# Designing a nanobody against ribosomal protein uL10

The target is large ribosomal subunit protein uL10 from *Desulfotalea psychrophila*.

Target sequence: MNRDDKAALVSQLNDSFGRAKLSVVADYCGLKVSELQQIRIELKGCDSEIRVAKNTLLKRAADGTGTAVLADDFTGTTAVITSYSDPVGPAKVLTQFAGGHEKFVIRSAALEGEKIGVDRLEALAKLPSREVLLGQLLSTWNNVPTGLVRVLSGVPRTFVYGLQALKDQKEQEGK

Starting nanobody, numbered sequentially along the chain: EVQLVESGGGLVQAGGSLRLSCVASGIISDDLLMAWYRQPPGNERDWVATIFDDNTDYADSVKGRFTVSRDNAKNTLYLQMNSLEPEDTATYYCWDFFFDIWGQGTLVTVSS

All structures and binding outcomes here are computed predictions, not laboratory measurements.

## 1. I27V and N55E

The binder's I27 in CDR1 and N55 in CDR2 make no steady target contact. True or false: I27V with N55E would impair predicted recognition of the target?

Result: False; predicted recognition stays about steady. V27 only grazes target D5 and E55 finds no lasting partner, so the interface probably changes little. The starting design remains the incumbent, the best so far.

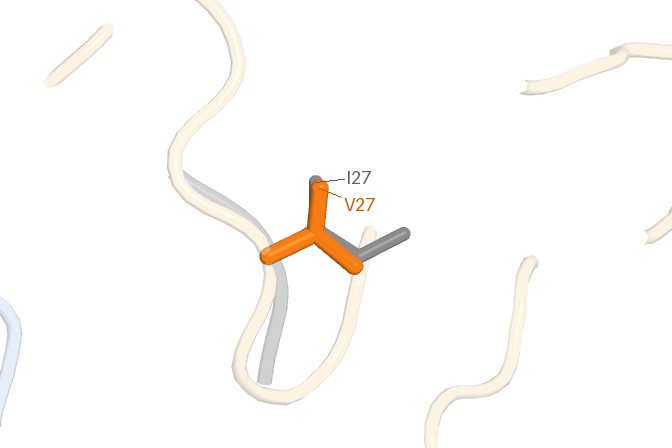
I27V, with no target residue near enough to draw; close-ups show old side chains in gray, new ones in orange and target residues in blue. Throughout, dashed lines are the polar contacts of just the one model drawn; the text follows the consensus of the predictions, so the two can differ.

## 2. L32W

The binder's L32, in CDR1, rests against L9 on a target helix. Is predicted binding diminished in the L32W variant?

Result: Yes, greatly. The model cannot place this design with confidence. Tryptophan's rigid double ring may be too bulky for the space leucine occupies. L32 stays.

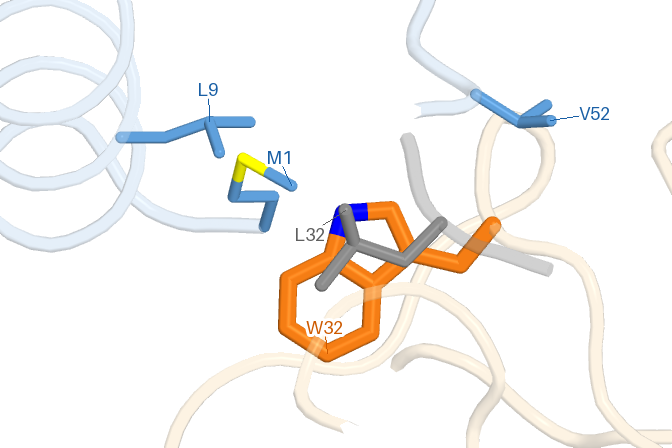
L32W with target M1, L9 and V52.

## 3. D31T and W95F

The binder's D31 touches target K54 and L57, holding K54 by a salt bridge and a backbone hydrogen bond. W95, in CDR3, lies against target V33 and Q37. Suppose we introduce D31T and W95F: what happens to predicted binding?

Result: It drops sharply, and no reliable pose emerges. Threonine lacks the charge for a salt bridge and phenylalanine offers less surface than tryptophan, so either mutation could be responsible. Neither is kept.

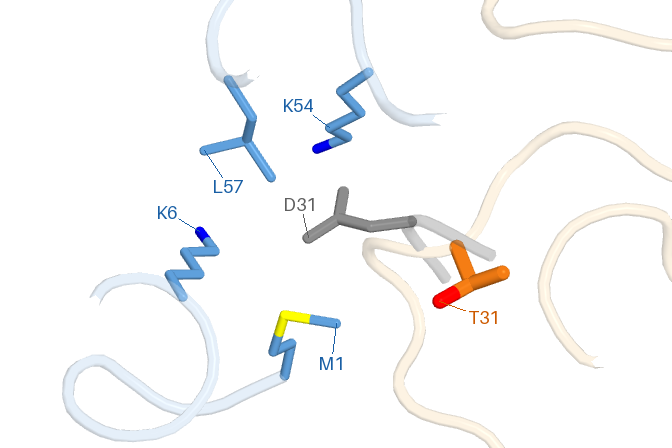
D31T with target M1, K6, K54 and L57.

## 4. F98L and F99N

In CDR3, F98 packs against target L9, L13 and R51, while F99 skims target L9 and Q12. Would you expect the F98L, F99N design to bind more tightly or more loosely than the incumbent?

Result: Far more loosely, the model predicts, and its placement is uncertain. Removing neighbouring aromatic rings plausibly strips away useful hydrophobic surface, though this design cannot separate their roles. Both phenylalanines stay.

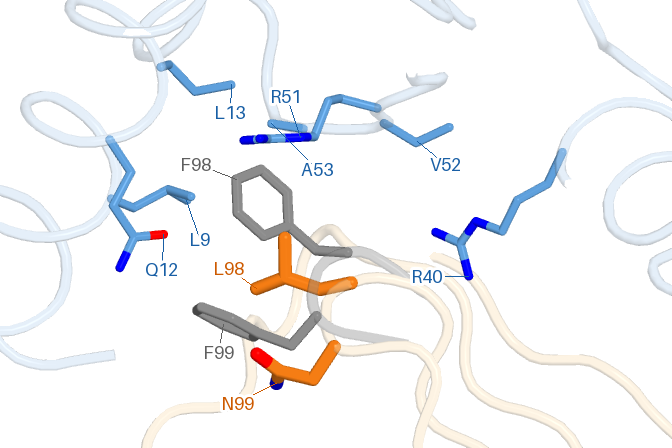
F98L and F99N with target L9, Q12, L13, R40, R51, V52 and A53.

## 5. I28N and L33M

In CDR1, I28 contacts target M1, D5 and K6, and L33 contacts target V52. True or false: I28N with L33M would impair predicted recognition?

Result: False; predicted recognition improves greatly, and this design becomes the incumbent. N28 retains only target M1, while M33 reaches target Y28 and L36 as well as V52. Binder D31 loses its backbone bond and packing with target K54, and binder L32 leaves target L9. Methionine's longer chain may fill the hydrophobic patch better, but the gain belongs to the pair.

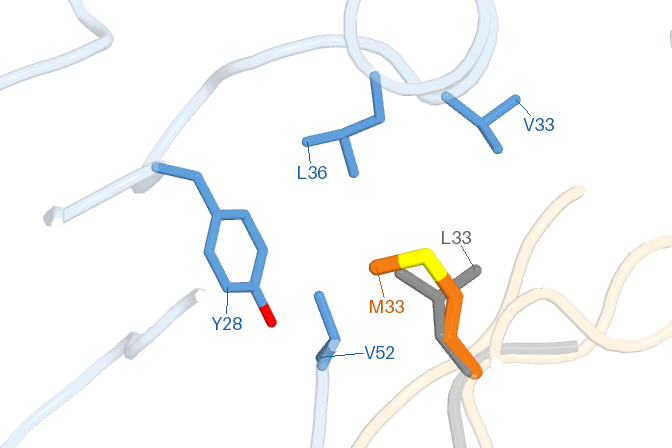
L33M with target Y28, V33, L36 and V52.

## 6. N28I and D100N

The binder's N28 touches target M1, and D100 in CDR3 forms salt bridges with R40 and K44 on a target helix. Is predicted binding diminished by N28I together with D100N?

Result: Yes, diminished. I28 returns to target D5 and K6, and N100 packs against and hydrogen-bonds to target R40, but the salt bridges are gone. Binder D31 and L32 regain some packing, while D30 loses its salt bridge to target K54. Lost charge pairing is a plausible cause, although the reversal at 28 may also count. The incumbent stands.

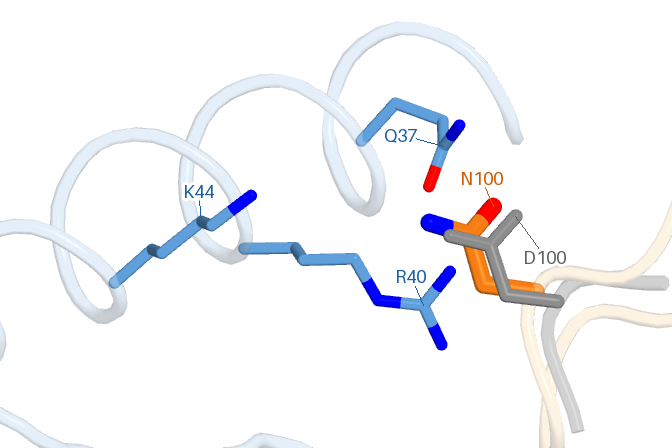
D100N with target Q37, R40 and K44.

## 7. T50D and F52T

In CDR2, T50 brushes target V33, and F52 covers target V52 and A53. If we introduce T50D and F52T, what happens to predicted binding?

Result: It decreases steeply. D50 presses against target V33, which T52 only grazes. Binder W47 loses that valine, and binder D31 loses target L57. Putting a charge against a nonpolar side chain and removing an aromatic cover could both be costly. Both mutations are dropped.

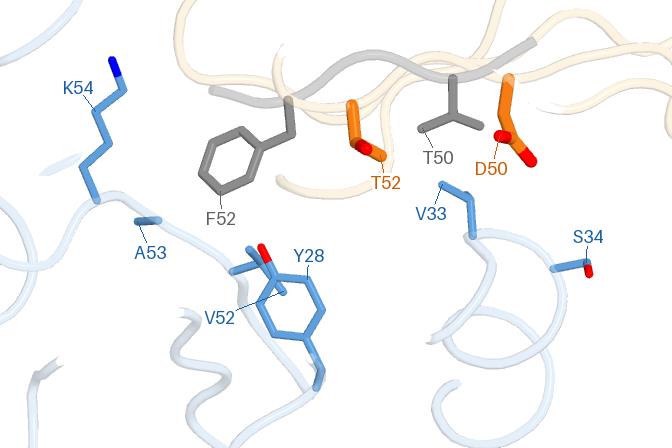
F52T and T50D with target Y28, V33, S34, V52, A53 and K54.

## 8. I27V

In the incumbent, I27 packs against target L9 and makes a backbone hydrogen bond to target D5. Do you expect I27V alone to bind more tightly or more loosely?

Result: More tightly, by prediction, making this the new incumbent. V27 only lightly touches target D5 and L9, so the contacts do not explain the gain. Design 1 included this mutation without benefit, which suggests that its effect depends on the other residues present.

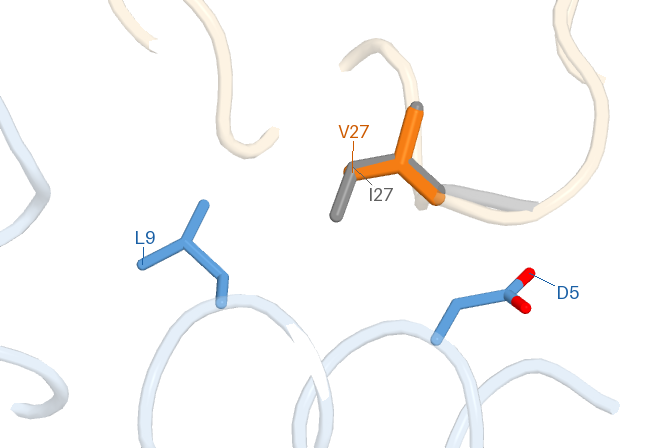
I27V with target D5 and L9.

## 9. D31G and F98W

The binder's D31 now forms salt bridges with target K6 and K54 and touches L57. F98 sits against target L9, Q12, L13 and R51. True or false: D31G with F98W would impair predicted recognition?

Result: True, predicted recognition is severely impaired. G31 scarcely reaches target K54. W98 keeps the phenylalanine's partners, adds target V52 and A53, and hydrogen-bonds to Q12. Glycine's lost charge and added flexibility may outweigh these contacts, or the larger ring may itself fit poorly. Neither mutation is carried forward.

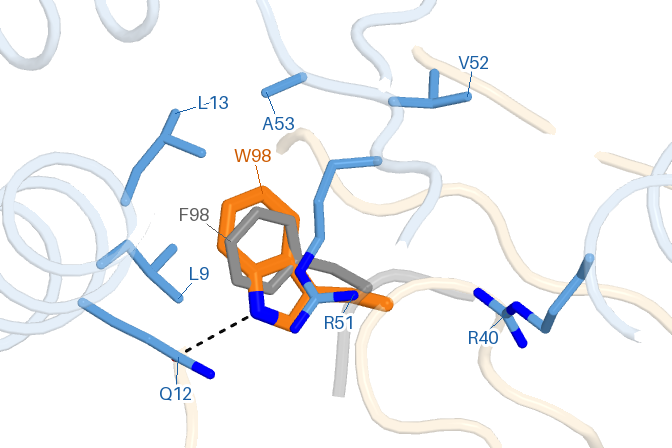
F98W with target L9, Q12, L13, R40, R51, V52 and A53.

## 10. M33Y and N55E

The binder's M33 contacts target Y28, L36 and V52, while N55 just brushes target T77. Is predicted binding diminished in the M33Y, N55E variant?

Result: No, it is enhanced, and both mutations enter the incumbent. Y33 packs against target V33, L36 and V52, and binder D100 adds packing against target R40. Since E55 has no steady partner, the tyrosine ring lying across those aliphatic side chains is the likelier cause, though it is not tested alone.

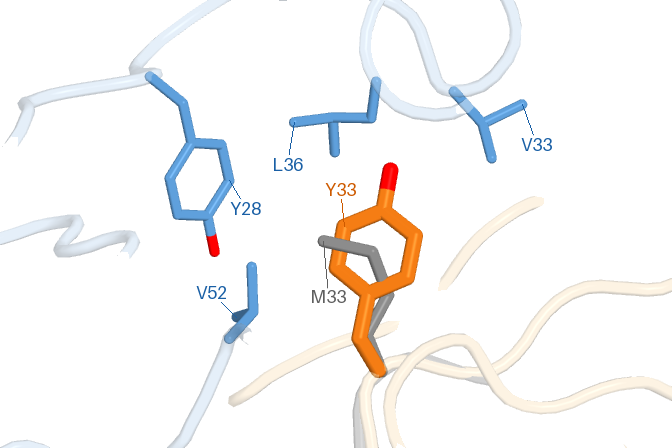
M33Y with target Y28, V33, L36 and V52.

## 11. D31L and Y33F

The binder's D31 pairs with target K54 and touches L57, while Y33 covers target V33, L36 and V52. What happens to predicted binding if we introduce D31L and Y33F?

Result: It falls a long way, leaving no dependable pose. Leucine cannot form the salt bridge, and phenylalanine keeps the ring but lacks the hydroxyl. The lost charge is a natural suspect, but a role for the hydroxyl cannot be excluded. The incumbent is unchanged.

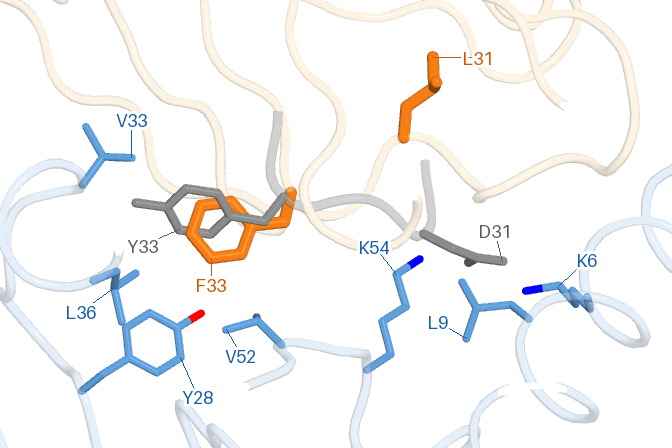
Y33F and D31L, laid onto the incumbent's pose, with target K6, L9, Y28, V33, L36, V52 and K54.

## 12. F98H

The binder's F98 nestles among target L9, Q12, L13 and R51. Would you expect F98H to bind more tightly or more loosely than the incumbent?

Result: Much more loosely in the model, which finds no convincing placement. This single mutation shows that the position matters in its own right. Histidine's smaller, polar ring probably suits the target's leucines poorly. F98 stays.

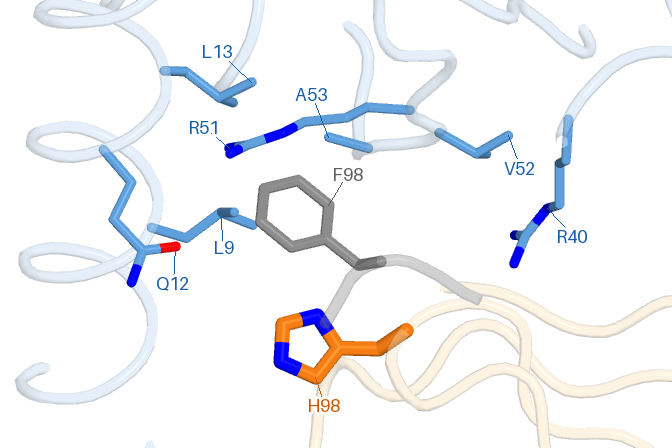
F98H with target L9, Q12, L13, R40, R51, V52 and A53.

## 13. D30Q

The binder's D30, in CDR1, holds target K54 through a salt bridge and a backbone hydrogen bond. True or false: D30Q would impair predicted recognition?

Result: False; predicted recognition holds about level. Q30 keeps the backbone bond without the salt bridge. Binder N28 gains contact with target M1, and binder D100 loses its packing against target R40. The charge at 30 seems dispensable, perhaps because neighbouring D31 also pairs with that lysine. With no clear gain, the incumbent keeps D30.

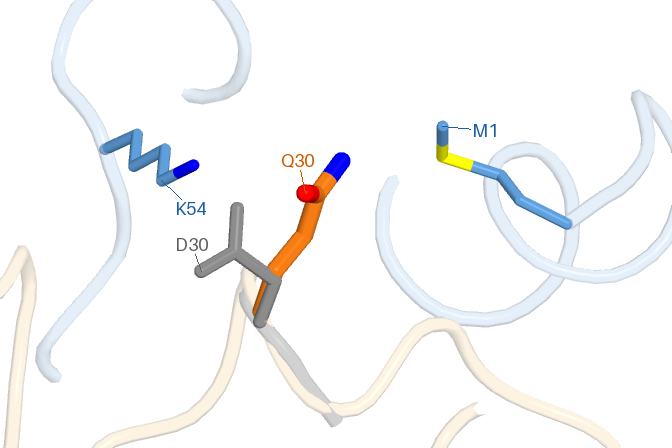
D30Q with target M1 and K54.

## 14. F99L

The binder's F99 leans on target Q12. Is predicted binding diminished in the F99L variant?

Result: Yes, heavily, and the pose becomes uncertain. So modest a contact hardly explains the loss. Leucine is also hydrophobic, so the ring's shape may be what counts, perhaps by supporting the CDR3 loop. F99 stays.

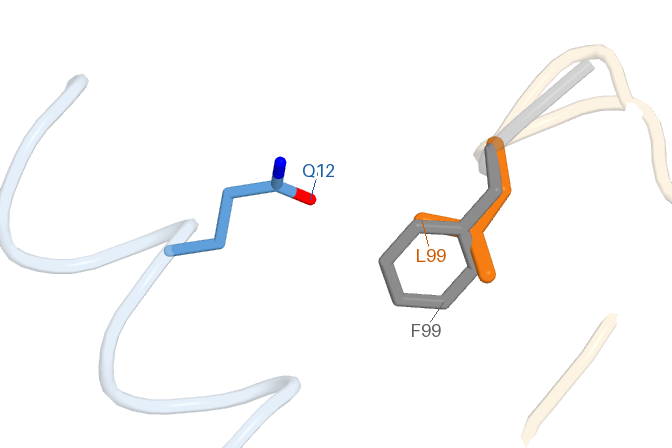
F99L, laid onto the incumbent's pose, with target Q12.

## 15. N28T and D31N

The binder's N28 skims target N2, D5 and K6, while D31 pairs with target K54 and touches L57. Say we introduce N28T and D31N: what happens to predicted binding?

Result: It decreases greatly, with no trustworthy pose. Asparagine resembles aspartate in size but is neutral, which again points toward the charge at 31. Threonine at 28 could also contribute. Both mutations are discarded.

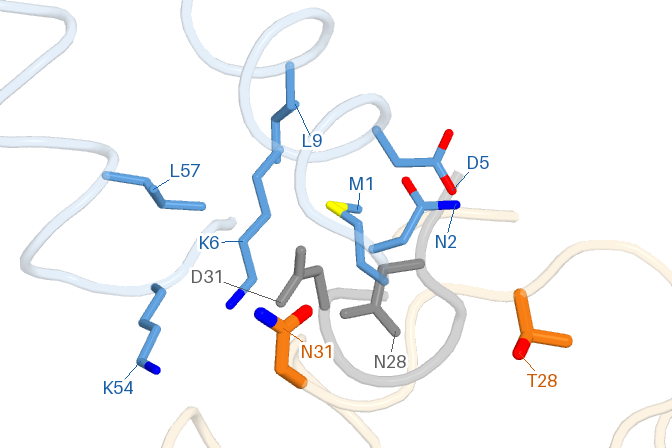
D31N and N28T with target M1, N2, D5, K6, L9, K54 and L57.

## 16. N28D and F99L

The binder's N28 lies lightly against target N2, D5 and K6, and F99 rests on target Q12. Do you expect N28D with F99L to bind more tightly or more loosely than the incumbent?

Result: Far more loosely, according to the model, which cannot settle on a pose. F99L alone does the same in design 14, so we learn only that N28D does not rescue it. The incumbent stands.

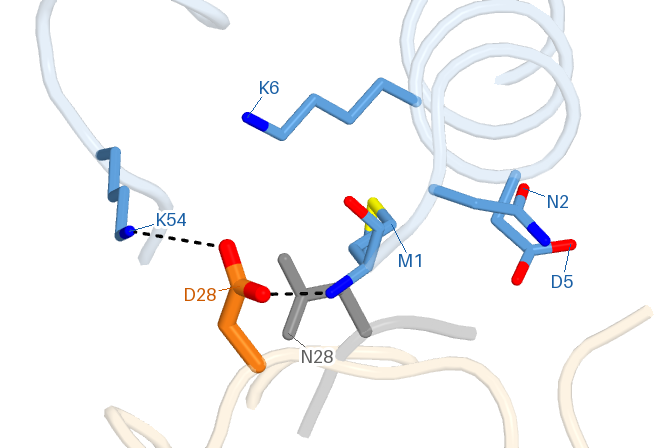
N28D with target M1, N2, D5, K6 and K54.

## 17. Y33L

The binder's Y33 spans target V33, L36 and V52. True or false: Y33L, which restores the starting residue, would impair predicted recognition?

Result: True, and the predicted loss is large. L33 only grazes target L36 and V52, and new packing of binder T50 against target V33 does not compensate. Leucine seems too short to cover a patch that methionine and tyrosine both reach. Y33 stays.

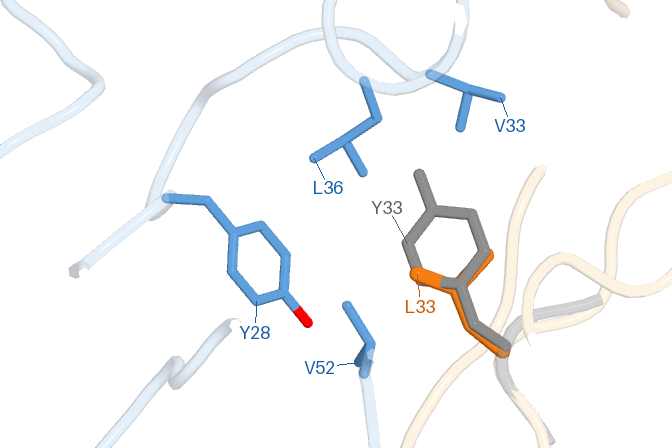
Y33L with target Y28, V33, L36 and V52.

## What this target wants from a binder

The best overall is design 10, which differs from the start by I27V, I28N, L33Y and N55E. It is predicted to bind far better than the starting nanobody, with a confidently modelled interface.

Final sequence: EVQLVESGGGLVQAGGSLRLSCVASGVNSDDLYMAWYRQPPGNERDWVATIFDDETDYADSVKGRFTVSRDNAKNTLYLQMNSLEPEDTATYYCWDFFFDIWGQGTLVTVSS

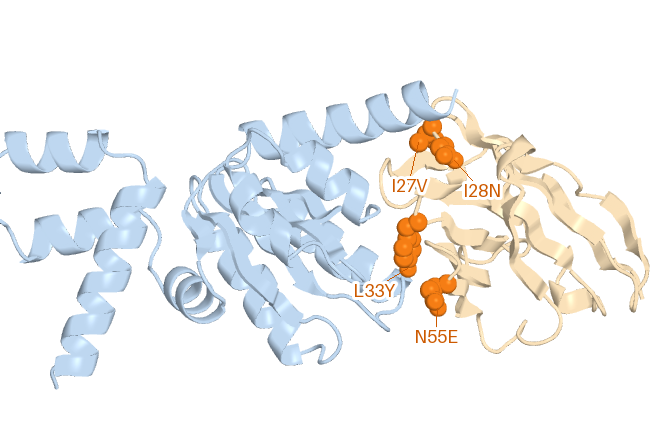
The final complex, with the target in pale blue, the binder in pale orange and side chains that differ from the start as orange spheres.

The predictions favor an aromatic centre. Binder Y33 covers target V33, L36 and V52, and this position appears to need a side chain with more reach than leucine. Binder F98 suits target L9, Q12, L13 and R51, and F99 matters more than its contact with Q12 suggests. Around them, binder W47 and W95 meet target V33, F52 covers target V52 to K54, and F97 packs against target L36, R40 and I50 to V52. None of these last four is tested alone.

The predictions also favor acidic side chains facing the target's basic ones: binder D31 with K54, D100 with R40 and K44, and the untested D57 with K32. Every replacement of D31 or D100 fares worse, though always alongside another mutation. Binder D30 tolerates glutamine, and valine at 27 helps for reasons the contacts leave unclear.

The changes to avoid, by prediction, are tryptophan at binder position 32, leucine at 33 or 99, histidine at 98, and T50D with F52T. Removing the charge at 31 or 100 also looks risky. Judge a design as a whole, since added contacts at one position do not guarantee better predicted binding.